Mutating an antibody Fv against Cas2

The target is the bacterial CRISPR-associated protein Cas2: MALYFLSYDLRNNRDYQKLYDELKSFGAIQVLESTWCFKRVNTSIAALRDYFKGFIDKDDGLLIDESVGWATYNSNNTPNNLP

The starting Fv, numbered sequentially along each chain: VH: QVQLQQSGPRLVRPSQTLSLTCAISGDSITADLVAWSWIRQSPSRGLEWLGRTYYRVNWLNDYAVSVKSRITVNPDTSRNQFTLQLNSVTPEDTALYYCARNGGASGPFSFAYWGQGTLVTVSS VL: QSALTQPASVSGSPGQSITISCTGTSSDIGGYDSVSWYQQHPDKAPKVLLYDDDKRASGVSSRFSGSKSGNTASLTISGLQAEDQADYHCSSYASGRQFVFGGGTKLTVL

Backbone model:
Amino acid sequence: MALYFLSYDLRNNRDYQKLYDELKSFGAIQVLESTWCFKRVNTSIAALRDYFKGFIDKDDGLLIDESVGWATYNSNNTPNNLP
Amino acid sequence: QVQLQQSGPRLVRPSQTLSLTCAISGDSITADLVAWSWIRQSPSRGLEWLGRTYYRVNWLNDYAVSVKSRITVNPDTSRNQFTLQLNSVTPEDTALYYCARNGGASGPFSFAYWGQGTLVTVSS
Amino acid sequence: QSALTQPASVSGSPGQSITISCTGTSSDIGGYDSVSWYQQHPDKAPKVLLYDDDKRASGVSSRFSGSKSGNTASLTISGLQAEDQADYHCSSYASGRQFVFGGGTKLTVL
């Protein structure tokens, strides 16, 4: 079980509910306004990037990071609350 | 290498339940980042996606609005297969039924692997 | 619920290029980069040609290309060949976690 952070820059004025719904299906929780975290097995940062880029626009930004550790300040949530 | 093999009855009476099975080889039904769909084809409506089941944290389902009150798609992990149940069928449910995998190398929104198709006739 | 609109049929001569349109709404084609195109020969399952609007599936000829403008996607087949005679379907992801298909286009090669 590895911890991942997913961050995005959404650059268009359109409904991104497909992205949020898909993150929720992963059990992801929102750490900052544009940063989510989740735990997963049997995947890679490249596979996750290729998958989630399908839920954003061509000119949006996406970062997938596999965490070796984390610290937060004044965040909406932390990885401790992952199911 | 992924192959989908369908089975099930080809004739169903009105008001009964249509049940089909799709057996998966060359992949696991719990494979990550994919989903397992049922799609049907008729002359009057063309291709029509019906629903899917997929594993993320737990098993999830999405169903087409047009059939959501009548459809169930279930995984069977022990047999590496998934099923379609469509309740209360009418002659308008007569169609060629396909199972398909969406996701994987061709992105999350395309269907690259299809079963052979099962023509189901709903008539008395 | 929403269907994508395709012409019922198109035709072309060997060596020519043809284009098949697929028109939807901002809730499907216009809202997601998720258009797929499928070729279907008689009595066969559909075969994916393109995905994510313009990406070719593995093993698909570069004669097939895709594009999108607003709510309309297009499949272009260049250098038309007899084996291209088939039905062609478009699909898109749609709001509410739905998938929608076009009505299909019969391509005749004359």

All structures and binding effects described here are computed predictions, not measurements.

1. Problem: With the starting Fv as the template, is the heavy-chain L60I mutant predicted to be an improvement? Solution: No, it is roughly equal. Leucine and isoleucine at this CDR-H2 position both rest against target S25, so the contact seems indifferent to where the side chain branches. The template keeps L60.

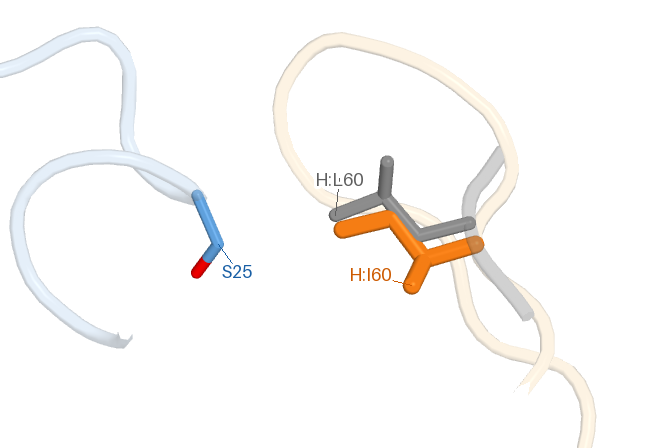
Heavy-chain L60I beside target S25, with the old side chain gray, the new one orange and the target blue. These views use one predicted model apiece and draw its polar contacts as dashes; only those that persist from model to model count as bonds in the text.

2. Problem: Comment on whether heavy-chain F109W favours or disfavours predicted binding. Solution: It favours binding. In CDR-H3, phenylalanine lies against target G54 and F55. Tryptophan keeps both, reaches target K18 and hydrogen-bonds to the G54 backbone, so its larger ring and NH donor probably explain the gain. Meanwhile, heavy-chain P108 trades target Y51 for G54, and light-chain D33 gains a salt bridge with target R14. W109 joins the template.

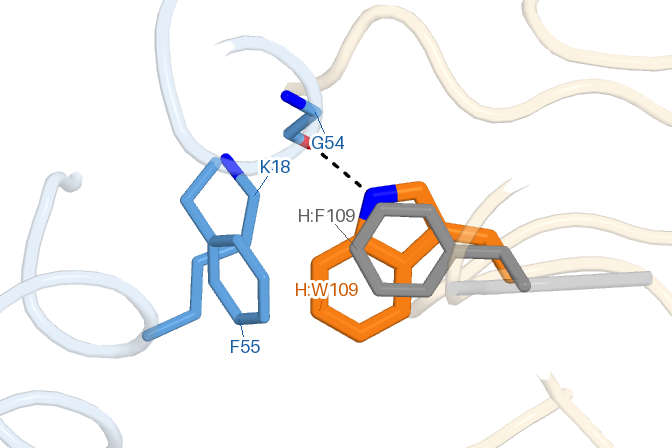
Heavy-chain F109W with target K18, G54 and F55.

3. Problem: Is predicted binding better after heavy-chain R56K, or not? Solution: It is far worse. This CDR-H2 arginine forms a salt bridge with target E22, touches S25 and F26, and hydrogen-bonds to Y51, despite lying near positively charged R40. The mutant cannot be placed reliably, so its contacts are unknown. Charge alone is apparently insufficient without arginine's broad, hydrogen-bonding guanidinium group. R56 stays.

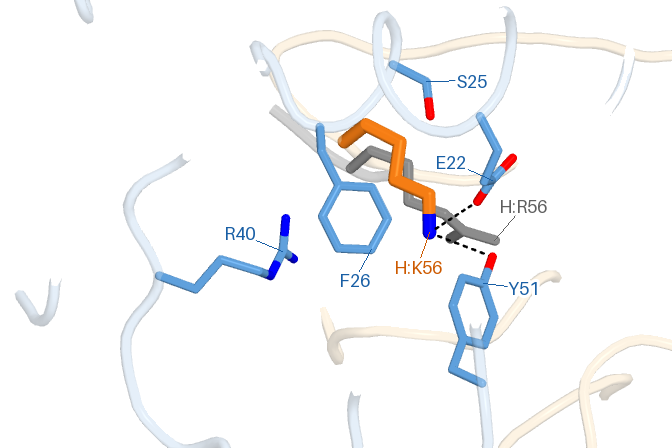
Heavy-chain R56K with target E22, S25, F26, R40 and Y51.

4. Problem: Is the heavy-chain L33I mutant expected to improve on the template? Solution: No, it is a step backward. Leucine in CDR-H1 meets the rings of target F26 and Y51, whereas isoleucine meets only Y51. Branching nearer the backbone probably covers this hydrophobic patch less well. Heavy-chain R56 no longer sits near the like charge of target R40, but any relief appears insufficient. The mutation is dropped.

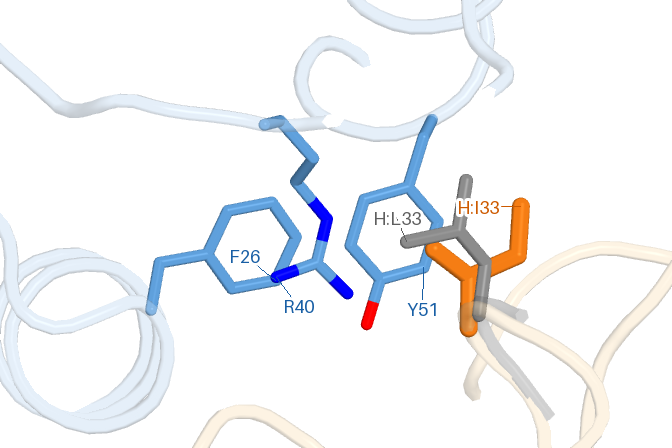
Heavy-chain L33I with target F26, R40 and Y51.

5. Problem: Does light-chain Y93A favour or disfavour modelled binding? Solution: It disfavours binding. The CDR-L3 tyrosine lies against target K18, while alanine makes no lasting contact. Heavy-chain W109 also loses K18, and light-chain Y32 loses a hydrogen bond to target D15. New contacts, from heavy-chain P108 to target Y51 and from the light-chain G31 backbone to K18, do not compensate. The ring plausibly helps hold the lysine in place. Y93 stays.

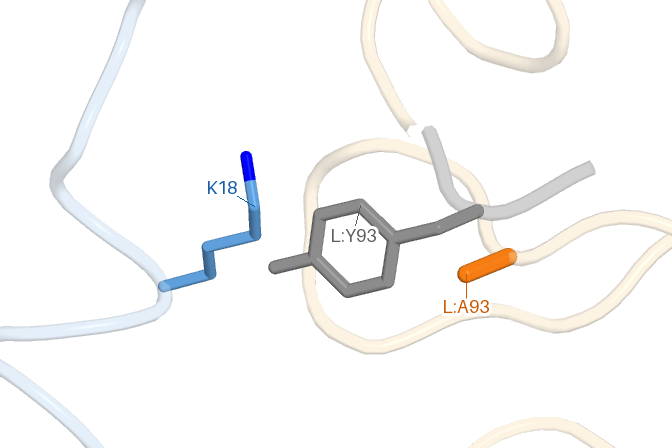
Light-chain Y93A with target K18.

6. Problem: Is computed binding better after heavy-chain L33F, or not? Solution: Better, yes. Phenylalanine retains leucine's contacts with target F26 and Y51 and adds A47 and L48, suggesting that the ring fills this hydrophobic helical surface more completely. Heavy-chain R56 again separates from target R40, but that also happens with L33I, so packing is the likelier cause. The template now carries F33 and W109.

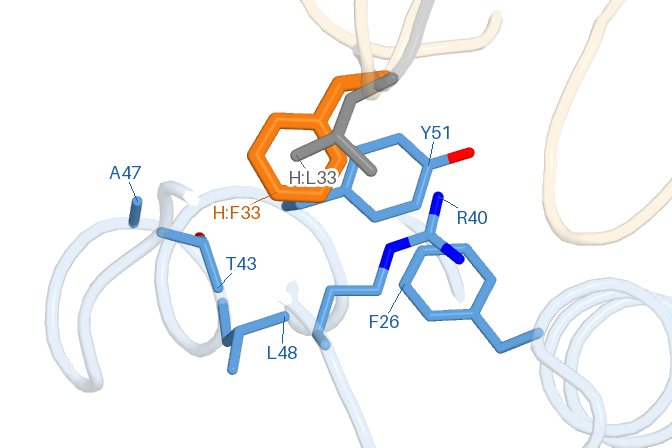
Heavy-chain L33F with target F26, R40, T43, A47, L48 and Y51.

7. Problem: Is heavy-chain A105S predicted to be an improvement on the template? Solution: No, the two are roughly equal. Neither alanine nor serine at this CDR-H3 position holds a steady contact with Cas2, so the added hydroxyl presumably finds no partner there. A105 is retained.

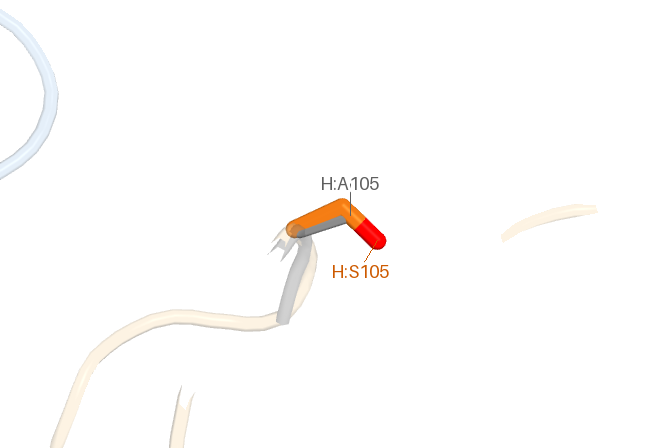
Heavy-chain A105S, with no target residue near enough to draw.

8. Problem: Comment on whether light-chain D54E favours or disfavours predicted binding. Solution: It does neither. The CDR-L2 aspartate forms a salt bridge with target K58, which the longer glutamate only grazes. That bridge therefore seems to contribute little. The template keeps D54.

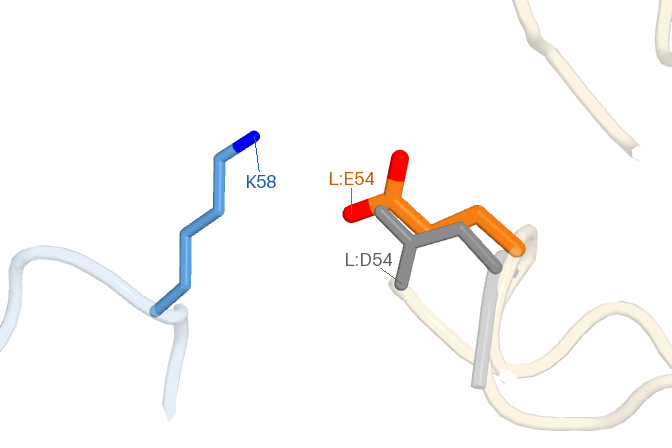
Light-chain D54E with target K58.

9. Problem: Is modelled binding better after light-chain Y32H, or not? Solution: Yes, it is better. In CDR-L1, tyrosine touches target D15 and K18 and hydrogen-bonds to D15. Histidine stays against K18 and hydrogen-bonds to it instead, while light-chain S95 takes up a hydrogen bond to D15. The smaller ring may allow both target residues a polar partner. H32 enters the template.

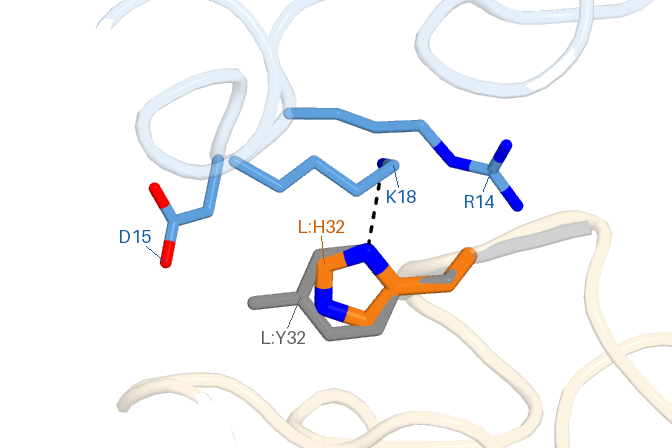
Light-chain Y32H with target R14, D15 and K18.

10. Problem: With light-chain H32 in place, is light-chain D54E expected to be an improvement? Solution: No, it is roughly equal again. This time aspartate only brushes target K58 and glutamate makes the salt bridge. Since neither losing nor gaining this pairing shifts the prediction appreciably, it is probably peripheral. D54 remains.

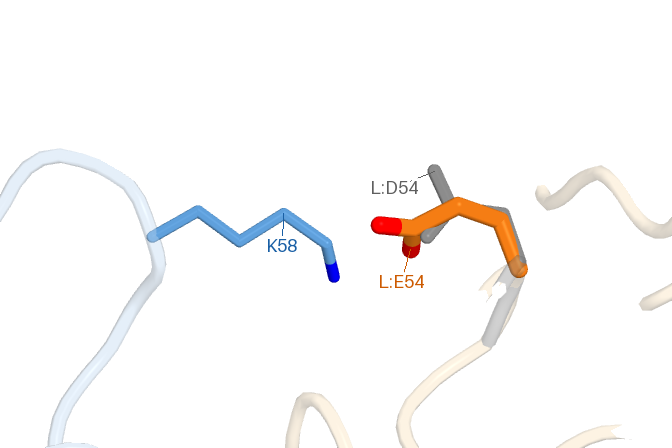
Light-chain D54E beside target K58.

11. Problem: Does heavy-chain R56F favour or disfavour computed binding? Solution: It strongly disfavours binding. No dependable bound structure emerges for the mutant. A phenyl ring could in principle lie against target S25 and F26, but it cannot reproduce arginine's salt bridge to E22 or hydrogen bond to Y51. Together with R56K, this suggests that the site needs charge, flat shape and hydrogen bonding combined. R56 stays.

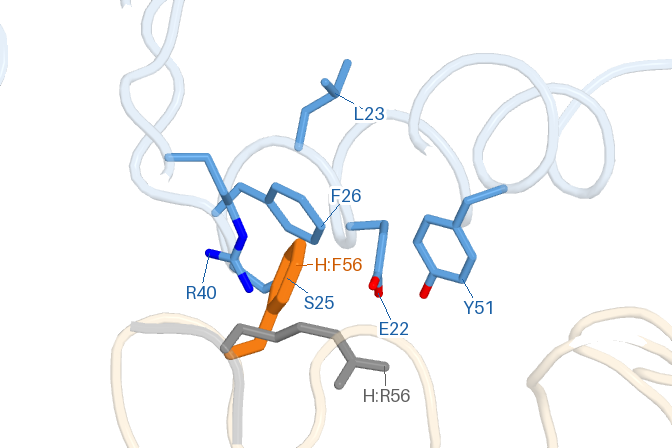
Heavy-chain R56F overlaid on the template's pose, with target E22, L23, S25, F26, R40 and Y51.

12. Problem: Is predicted binding better after light-chain R97K, or not? Solution: Not better, but essentially unchanged. The CDR-L3 arginine forms a salt bridge with target D21, and lysine preserves it while also resting against that residue. Here, unlike at heavy-chain 56, either positive side chain seems adequate. The template keeps R97.

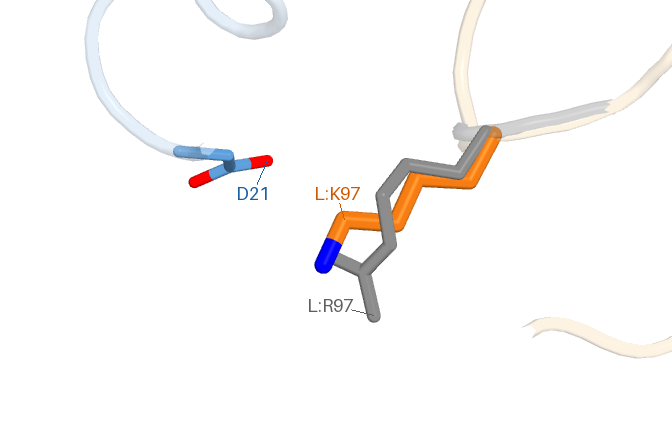
Light-chain R97K with target D21.

13. Problem: Is the light-chain D33Y mutant predicted to improve on the template? Solution: No, it is a step backward. Although close to the negative target D57, this CDR-L1 aspartate forms salt bridges with target R14 and K58 and hydrogen-bonds to the K58 backbone. Tyrosine merely leans on K58. Light-chain D53 also loses its bridge to K58, though light-chain K68 moves clear of the like charge on R14. A bulky neutral ring probably suits these basic neighbours poorly. D33 stays.

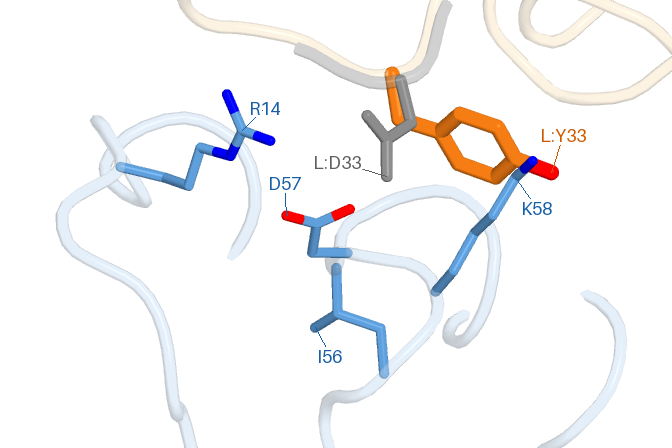
Light-chain D33Y with target R14, I56, D57 and K58.

14. Problem: Comment on whether heavy-chain W109V favours or disfavours modelled binding. Solution: It disfavours binding by a wide margin. Valine still touches target F55 but gives up K18, G54 and the backbone hydrogen bond. Heavy-chain R56 also loses its bridge to target E22. Added packing of heavy-chain P108 on target Y51 and light-chain R97 on target D21 does not rescue the mutant. Valine appears too small to span the site, and W109 is kept.

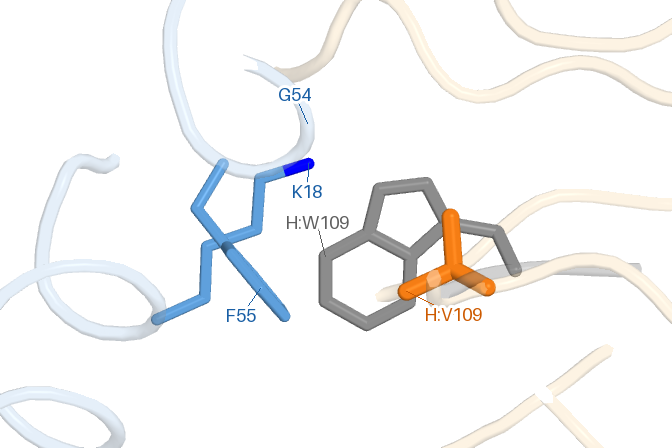
Heavy-chain W109V with target K18, G54 and F55.

15. Problem: Is computed binding better after heavy-chain F33I, or not? Solution: It is much worse. Of phenylalanine's contacts with target F26, A47, L48 and Y51, isoleucine retains only Y51. Phenylalanine, leucine and isoleucine thus fall in the order of how much of the patch they cover, which supports packing as the explanation. F33 remains.

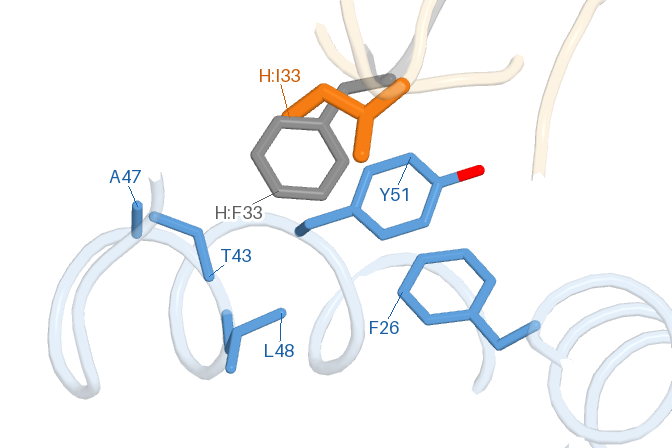
Heavy-chain F33I with target F26, T43, A47, L48 and Y51.

16. Problem: Is the light-chain D33E mutant expected to be an improvement? Solution: No, it is roughly equal. Glutamate loses aspartate's salt bridges and hydrogen bond and only skims target R14. However, it avoids target D57, and light-chain K68 no longer crowds R14. Light-chain D54 replaces D53 in pairing with target K58, and heavy-chain R56 gains a backbone hydrogen bond with target R40. These shifts may offset the losses, and comparison with D33Y suggests that negative charge here matters more than particular bridges. The template keeps D33.

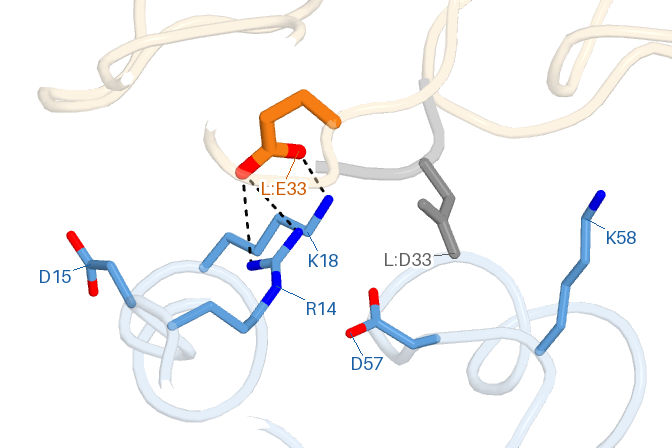
Light-chain D33E with target R14, D15, K18, D57 and K58.

The best design carries heavy-chain L33F and F109W with light-chain Y32H. Its interface is modelled with confidence, and it is predicted to bind far better than the starting Fv.

Its sequence: VH: QVQLQQSGPRLVRPSQTLSLTCAISGDSITADFVAWSWIRQSPSRGLEWLGRTYYRVNWLNDYAVSVKSRITVNPDTSRNQFTLQLNSVTPEDTALYYCARNGGASGPWSFAYWGQGTLVTVSS VL: QSALTQPASVSGSPGQSITISCTGTSSDIGGHDSVSWYQQHPDKAPKVLLYDDDKRASGVSSRFSGSKSGNTASLTISGLQAEDQADYHCSSYASGRQFVFGGGTKLTVL

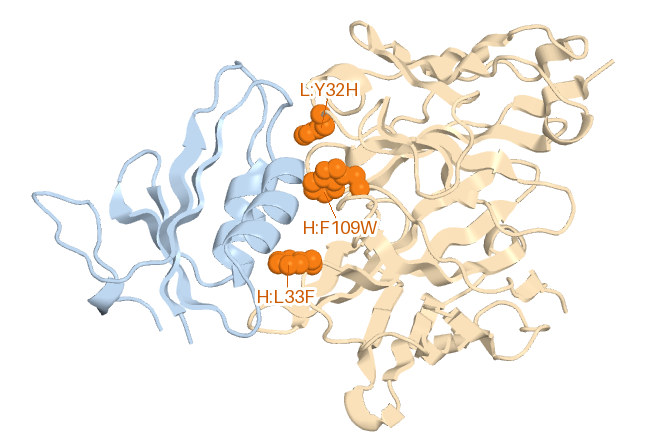
The final complex, with Cas2 pale blue, the Fv pale orange and the mutated side chains as orange spheres.

Against Cas2, the predictions favour large aromatic side chains at two heavy-chain positions: F33 over target F26, A47, L48 and Y51, and W109 across target K18, G54 and F55. They also favour arginine at heavy-chain 56, engaging target E22 and Y51. On the light chain, they prefer H32 and Y93 around target K18, and an acidic residue at 33 near target R14 and K58.

They argue against β-branched residues at heavy-chain 33 and 109, lysine or phenylalanine at heavy-chain 56, alanine at light-chain 93 and tyrosine at light-chain 33. The conservative mutations at heavy-chain 60 and 105 and light-chain 54 and 97 make little predicted difference.